The target is the mutator protein MutT from Cyanophyceae.

Target sequence: MSKEQVHVAIAILYQNNQYLMQLRDNIPTIAYPAHWALFGGHIEPGETPEIAVQREILEEIGYILPQVAKFGCYPDQTVVRHVFHAPLLVEFDQLVLNEGWDMGLLTPDDIRRGKFYSANADDEKPLGAVAQQILLEFMEVSH

Starting binder sequence: MVTREELLREFEEVFRENGVELPKNRKTGKAFTLKSFLDQVEIAAKAKGEDFEDVARALFEIFLNIAKKRKRRRRR

The predicted pose of the binder on its target:
Amino acid sequence: MSKEQVHVAIAILYQNNQYLMQLRDNIPTIAYPAHWALFGGHIEPGETPEIAVQREILEEIGYILPQVAKFGCYPDQTVVRHVFHAPLLVEFDQLVLNEGWDMGLLTPDDIRRGKFYSANADDEKPLGAVAQQILLEFMEVSH
Amino acid sequence: MVTREELLREFEEVFRENGVELPKNRKTGKAFTLKSFLDQVEIAAKAKGEDFEDVARALFEIFLNIAKKRKRRRRR
Repeated sequence: MSKEQVHVAIAILYQNNQYLMQLRDNIPTIAYPAHWALFGGHIEPGETPEIAVQREILEEIGYILPQVAKFGCYPDQTVVRHVFHAPLLVEFDQLVLNEGWDMGLLTPDDIRRGKFYSANADDEKPLGAVAQQILLEFMEVSH
Repeated sequence: MVTREELLREFEEVFRENGVELPKNRKTGKAFTLKSFLDQVEIAAKAKGEDFEDVARALFEIFLNIAKKRKRRRRR
């Protein structure tokens, strides 16, 4: 029985009823290649999920979270997702995409539809199923 | 009491001493600056009701480590 799970910290970042997402690189060796997902990454040894999400968001888009509020935990067979949420208090064009193929602000309709256009890919790309589920649940309880 | 400008100069000096470069937007080539970092710290500290300098110093260690990590990964 091998039950070791990877722990990740990810963030729901919202502004004007829109949600910031990352288009993951189109690399066959990563999870959800070329899918819209939430920003975040691995929790490092000795790191709490709260520190990890702050570090990852700063690293990936140059954004300092104004709060570290936990939404929930989403385990599957191989990954445990620690999900946080915070407002996006800067303009979208002030963010710096340091990891991933593209980023965008998605509306609730975009999220329900499950796909969104990427200028960098010049194509519509699907949302990752887990990221979509998390956002739909967040929108249902948060308004 | 340390001013924002004094803190910026202190952090710039630390970056210079460590020979690290600021991350750049891959599309525009614009660097994410320590000034921009402190702008965001100001917003976050206000939102948390915490002291600007305390928040800035705590987050700067994270930011510096990110920048050092990028320098190590740029080995030709």

All structures and binding outcomes here were computed, and none was measured.

The first design, Ile43Gln with Ala44Glu, loosened the binder's predicted hold on the target compared with the starting sequence, which remained the reference. In the binder's second helix, Ile43 had rested against target Leu89, and Ala44 had just reached target Ile64, Leu65 and Pro66. The variant could not be placed with confidence, so its contacts are unknown. Polar and charged groups probably suit this greasy patch poorly, though either change could have been responsible.

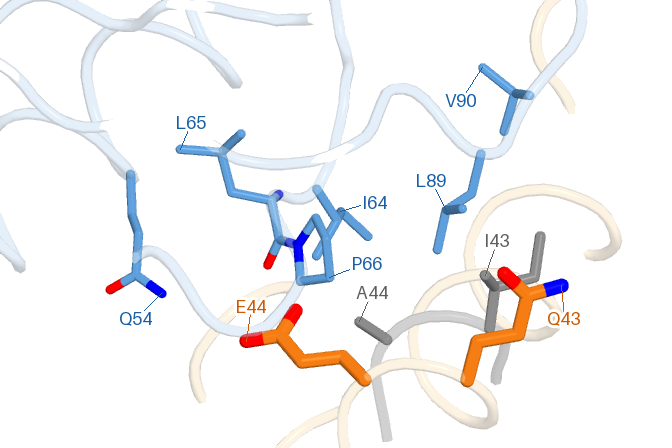
Ile43Gln and Ala44Glu near target Ile64, Pro66 and Leu89, with old side chains in gray, new ones in orange and target residues in blue. The close-ups each come from a single predicted structure, whose polar contacts are dashed; some don't hold up in repeat predictions, and the text doesn't count them.

With Ile66Val and Arg70Ser, the complex was predicted to form about as readily, and the reference stayed. Both sit in the binder's third helix. Valine, one carbon smaller, kept the isoleucine's contacts with target Leu58 and Glu59. Ser70 lost the arginine's hydrogen bond to the backbone of target Glu59, which suggests that bond was dispensable.

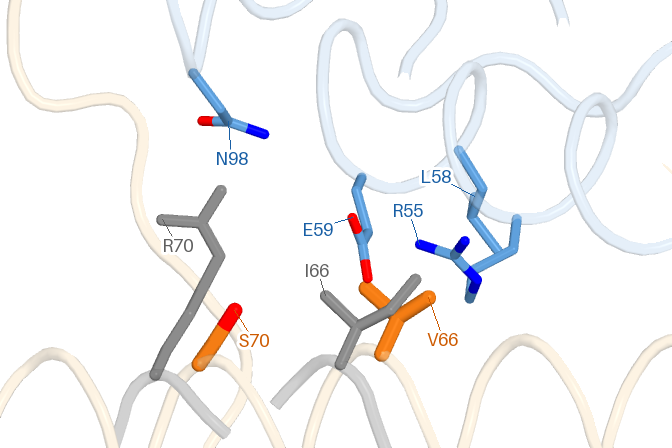
Ile66Val and Arg70Ser beside target Arg55, Leu58, Glu59 and Asn98.

Lys24Arg, Gln40Leu and Ala44Gly together gave a loss in predicted binding and were dropped. Binder Lys24, in a loop, had no lasting contact. Gln40, in the second helix, had hydrogen-bonded to the backbone of target Gly62 and Ile64 while lying against Tyr63, Ile64 and Val90. Leucine cannot make those side-chain bonds, and glycine tends to destabilize a helix. Either could explain the loss, but no reliable pose emerged to check.

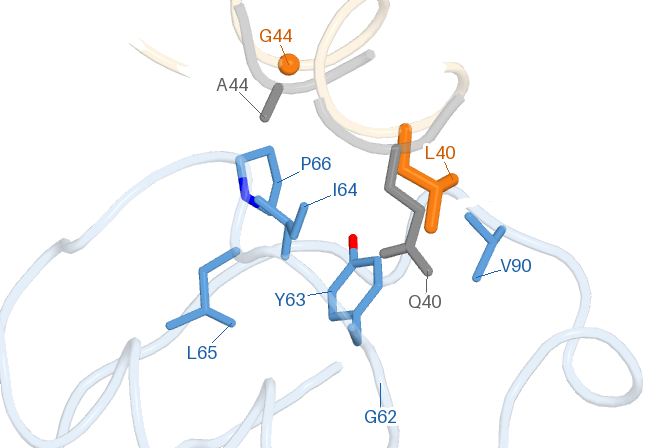
Gln40Leu and Ala44Gly, overlaid on the earlier design's pose, near target Gly62, Tyr63, Ile64 and Val90.

The computed verdict on Asn25Ser alone was steady binding, so the reference was unchanged. In the binder's loop, asparagine had only grazed target Val96 and Leu97. The smaller serine settled against Val96, apparently too little to matter in this background.

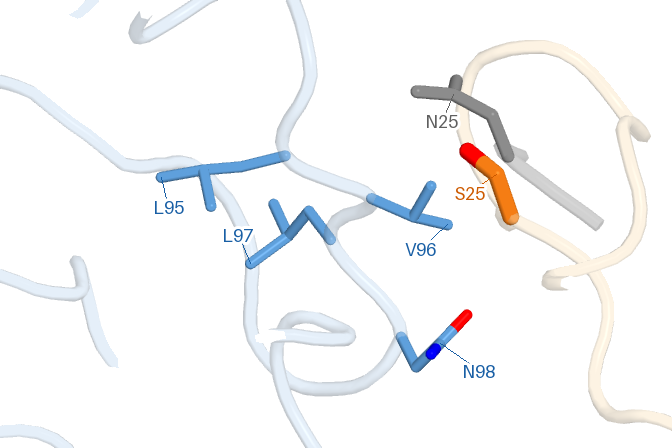
Asn25Ser beside target Leu95, Val96, Leu97 and Asn98.

Arg26Lys, Lys27Phe and Ala44Val left the binder about equally potent in the prediction and were not kept. Binder residue 26 remained at the fringe of the interface. Phe27 lay against target Leu97 and Asn120, where lysine had only brushed Asn120, and Val44 reached target Ile64. However, binder Val41 lost Ile64 and binder Lys48 lost Pro66, so the new hydrophobic contacts may merely have replaced old ones.

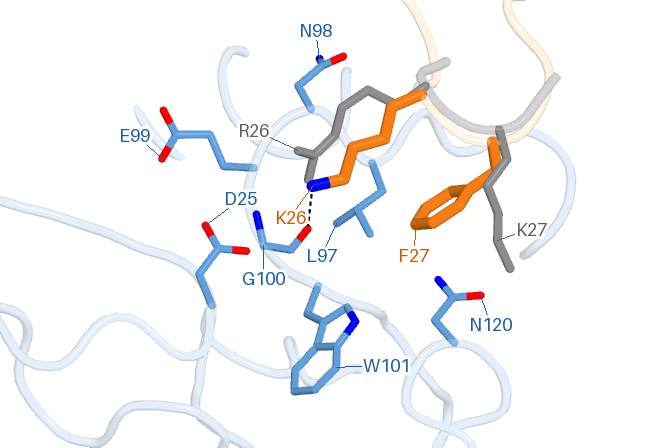
Arg26Lys and Lys27Phe near target Asp25, Leu97, Asn98 and Asn120.

For Asn25Ser, Phe32Leu and Arg75Glu together, predicted binding was much higher, and this design became the reference. Ser25 touched target Val96 and now hydrogen-bonded to the backbone of Leu97. Leu32, also in the loop, kept the phenylalanine's contact with target Gly62 and added Val96. The binder's unchanged Arg26 gained a salt bridge to target Asp25, plus packing and a backbone-to-backbone hydrogen bond with Leu97. Residue 75, at the end of the third helix, made no stable contact before or after.

Since Asn25Ser alone had been neutral, it was not sufficient. Perhaps the smaller leucine let the loop seat more closely, but an indirect effect of Arg75Glu cannot be excluded.

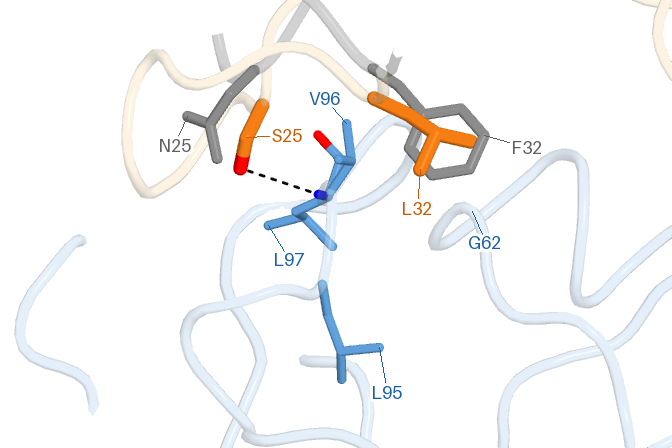
Asn25Ser and Phe32Leu with target Gly62, Leu95, Val96 and Leu97.

Arg26Pro tightened the modelled hold further and was carried into the reference. It gave up the arginine's salt bridge to target Asp25 and its hydrogen bonds to the Leu97 and Gly100 backbones, and the proline rested on Asn98 instead. The binder's loop rearranged: the Ser25 backbone bonded to target Asn98 and Lys30 met Val96, while Ser25 left Val96 and Lys27 left Phe92 and Leu97. Proline restricts the backbone, so a loop held in a suitable shape may have been worth more than the lost bonds.

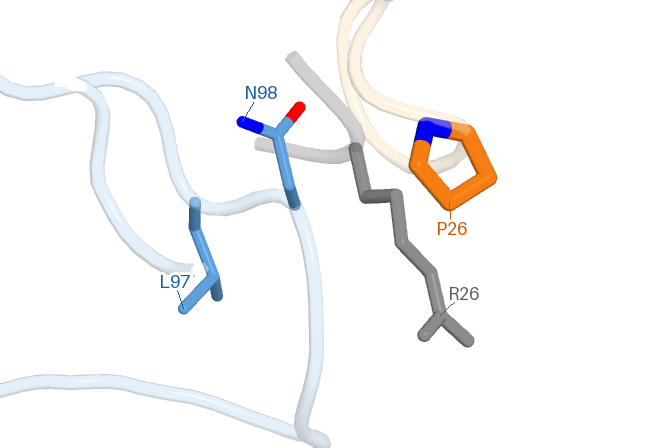
Arg26Pro near target Leu97 and Asn98, with the old binder overlaid on the new pose.

With Asn18Lys and Ile62Met, the complex was expected to form more readily, and both changes entered the reference. Binder residue 18, in the first helix, stayed clear of the target. In the third helix, Ile62 had touched only target Arg55, whereas the longer, flexible methionine lay across Gln54, Arg55 and Leu58. That wider coverage of the target's helix is the likelier cause, although the two changes were not tested separately.

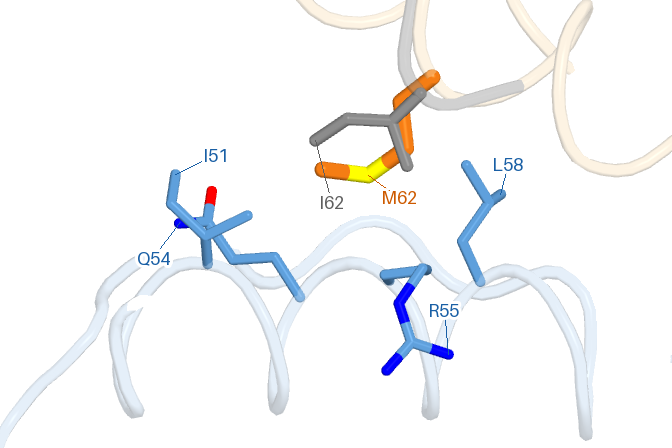
Ile62Met against target Ile51, Gln54, Arg55 and Leu58.

Ser25Asn, a return to the starting residue, produced a large loss in predicted binding and was discarded. Serine had hydrogen-bonded to the backbone of target Leu97 and, through its own backbone, to Asn98. Asparagine instead bonded to the Leu95 backbone and lay against Leu95 and Val96. Binder Pro26 lost target Asn98, Lys27 lost its salt bridge to target Asp25, and Met62 lost Gln54. The two residues had been interchangeable in the starting design, so serine's value evidently depended on the changes made around it.

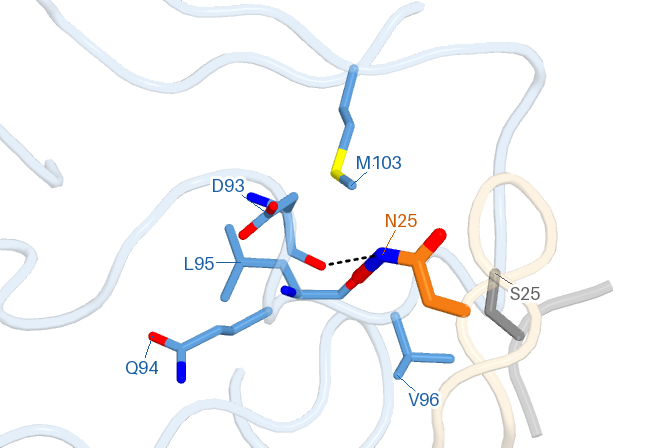
Ser25Asn near target Asp93, Leu95 and Val96, with the old binder overlaid on the new pose.

The computed verdict on Lys30Ala with Gln40Ser was much worse binding, and neither was kept. In the binder's loop, Ala30 still touched target Val96 but lost the lysine's hydrogen bond to the Asp93 backbone. Ser40 retained only a contact with target Ile64, giving up both backbone bonds along with Tyr63 and Val90. Binder Ser25 and Pro26 also lost Asn98. The short side chains presumably could not span these gaps, and a few contacts gained elsewhere did not compensate.

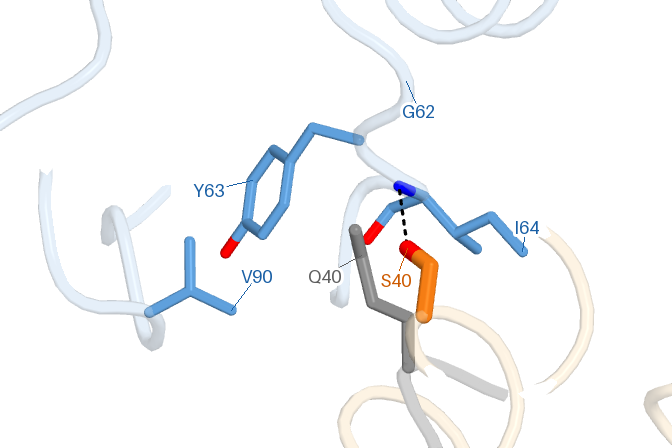
Gln40Ser facing target Gly62, Tyr63, Ile64 and Val90.

Leu32Met and Arg70Leu left the binder's predicted potency about equal, so the reference stood. Binder Leu32 by now rested only on target Gly62, and methionine added Val96. Leu70 packed against target Asn98, which the arginine had hardly reached. Meanwhile binder Ser25 and Pro26 lost Asn98, and Gln40 lost its bond to the Ile64 backbone. The gains and losses seem to have cancelled.

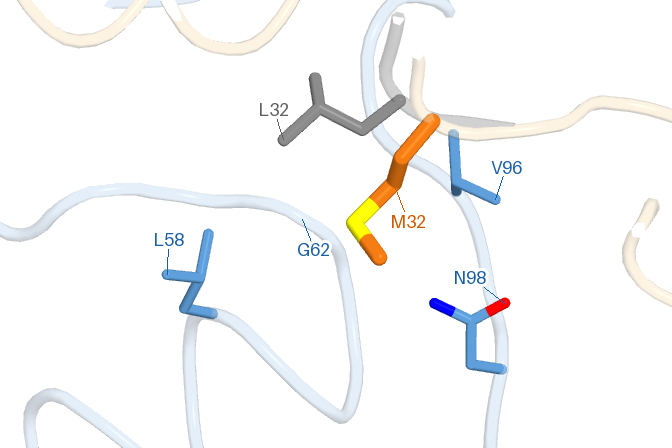
Leu32Met near target Leu58, Gly62, Val96 and Asn98.

For Ser25Asp, Pro26Arg and Met62Ile, computed binding was far lower, and the design was set aside. The binder's new aspartate kept a bond to the target Leu97 backbone but lost the one to Asn98. Arg26 recovered its salt bridge to target Asp25 and its bonds to Leu97 and Gly100, while binder Lys27 lost its own bridge. Ile62 again touched only target Arg55. The loop had plenty of contacts, so these alone do not explain the drop. Undoing changes from both preceding gains probably contributed, and the aspartate's share is unknown.

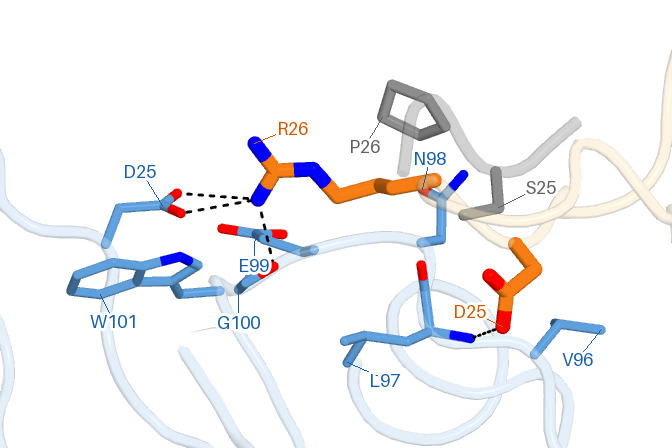
Ser25Asp and Pro26Arg with target Asp25, Leu97, Asn98 and Gly100.

Lys27Tyr, Ala44Ser and Leu59Arg loosened the predicted hold greatly and were not adopted. Binder Tyr27 traded the salt bridge to target Asp25 for contact with Leu97 and a hydrogen bond to Asn120. Ser44, like alanine, only skimmed the target. In the third helix, Arg59 still touched target Ile64 and added a bond to Gln54, but binder Ile66 lost Arg55 and Arg73 lost its salt bridge to Glu59. A charge beside hydrophobic Ile64 may have unsettled that helix, though none of the three changes was isolated.

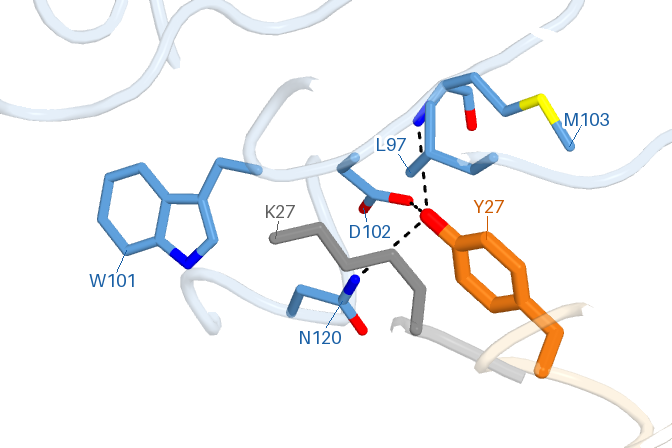
Lys27Tyr near target Leu97, Trp101 and Asn120, with the old binder overlaid on the new pose.

With Leu22Pro, Pro23Gln and Ala31Val, the modelled complex formed about as readily, and the reference was retained. Binder residue 22 stayed off the target, Gln23 gained a contact with target Asn98, and residue 31 still only grazed Val96. These loop positions appeared to be peripheral and fairly tolerant.

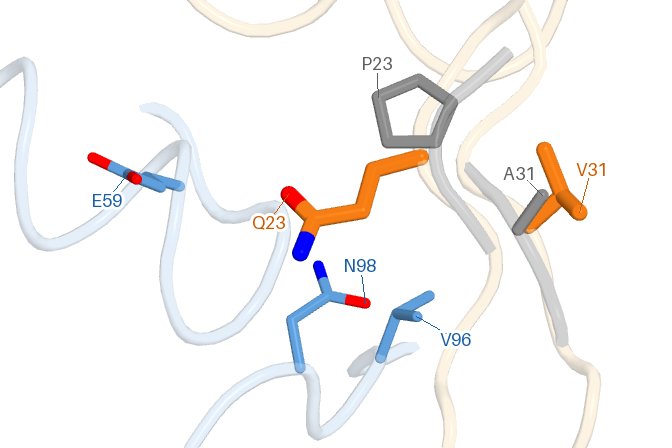
Pro23Gln and Ala31Val near target Glu59, Val96 and Asn98.

Lys48Arg came out at parity in predicted binding and was not carried forward. In the binder's second helix, lysine had lain against target Pro66, whereas arginine hydrogen-bonded to Gln54 and the Leu65 backbone. Such bonds compete with water, which may be why they offered no advantage over the packing they replaced.

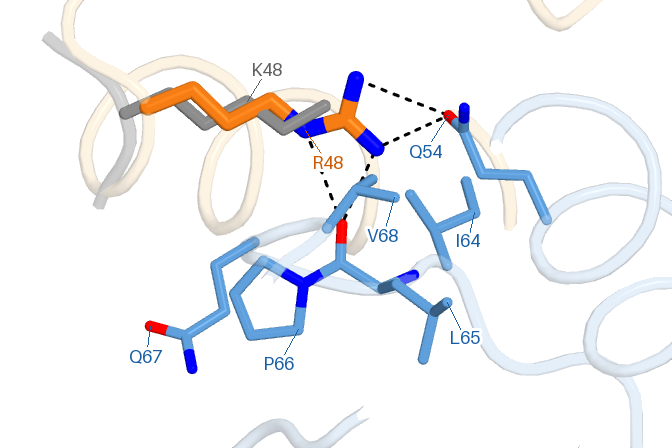
Lys48Arg beside target Gln54, Leu65 and Pro66.

The computed verdict on Lys24Arg, Gln40Ala and Arg70Asn was much worse binding, leaving the reference in place. Binder residues 24 and 70 lost only faint contacts with target Asn98, and Pro26 also slipped off it. Ala40 touched target Ile64 but could make neither of the glutamine's hydrogen bonds, and extra packing by binder Phe37, Ile43 and Ala44 did not make up the difference. Gln40 is the main suspect, since every design that replaced it fared worse, although always alongside other changes.

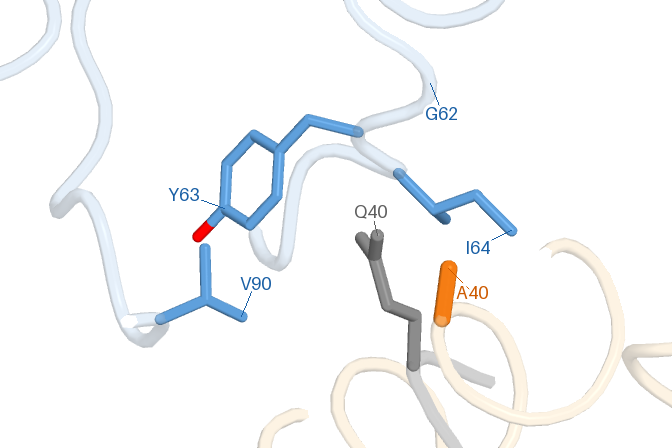
Gln40Ala facing target Gly62, Tyr63, Ile64 and Val90.

The best design overall carried Asn18Lys, Asn25Ser, Arg26Pro, Phe32Leu, Ile62Met and Arg75Glu. It was predicted to bind far better than the start, with a confidently modelled interface.

Final binder sequence: MVTREELLREFEEVFREKGVELPKSPKTGKALTLKSFLDQVEIAAKAKGEDFEDVARALFEMFLNIAKKRKRRRER

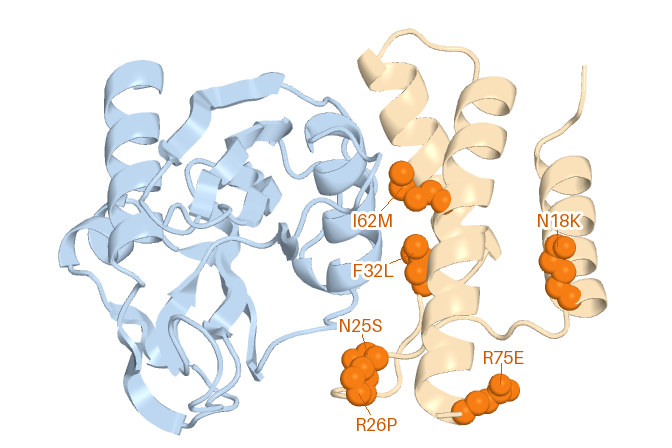
The whole final complex, with the target in pale blue, the binder in pale orange and side chains that differ from the start as orange spheres.

For this target, the predictions favored glutamine at binder position 40, long and polar enough to bond to the backbone of target Gly62 and Ile64. Around it were hydrophobic residues: binder Phe37 and Leu59 on Ile64, Ile43 on Leu89, and leucine or methionine at 32 on Gly62. Along the target's helix, they favored methionine at binder position 62, with Phe63 and Ile66 helping cover Leu58, and the best design paired binder Lys69 and Arg73 with target Glu44 and Glu59.

In the binder's loop, the preferred combination was a small hydrogen-bonding Ser25 and a rigid Pro26 against target Leu97 and Asn98, with Lys27 reaching target Asp25 and Lys30 the Asp93 backbone. Binder positions 22, 23, 31, 48 and 70 tolerated some variation. The predictions argued against restoring Asn25 or Arg26 in this loop and, less directly, against replacing Gln40 or putting charges at 44 or 59 beside the hydrophobic patch. Extra contacts alone were a poor guide, since they often came at the expense of existing ones.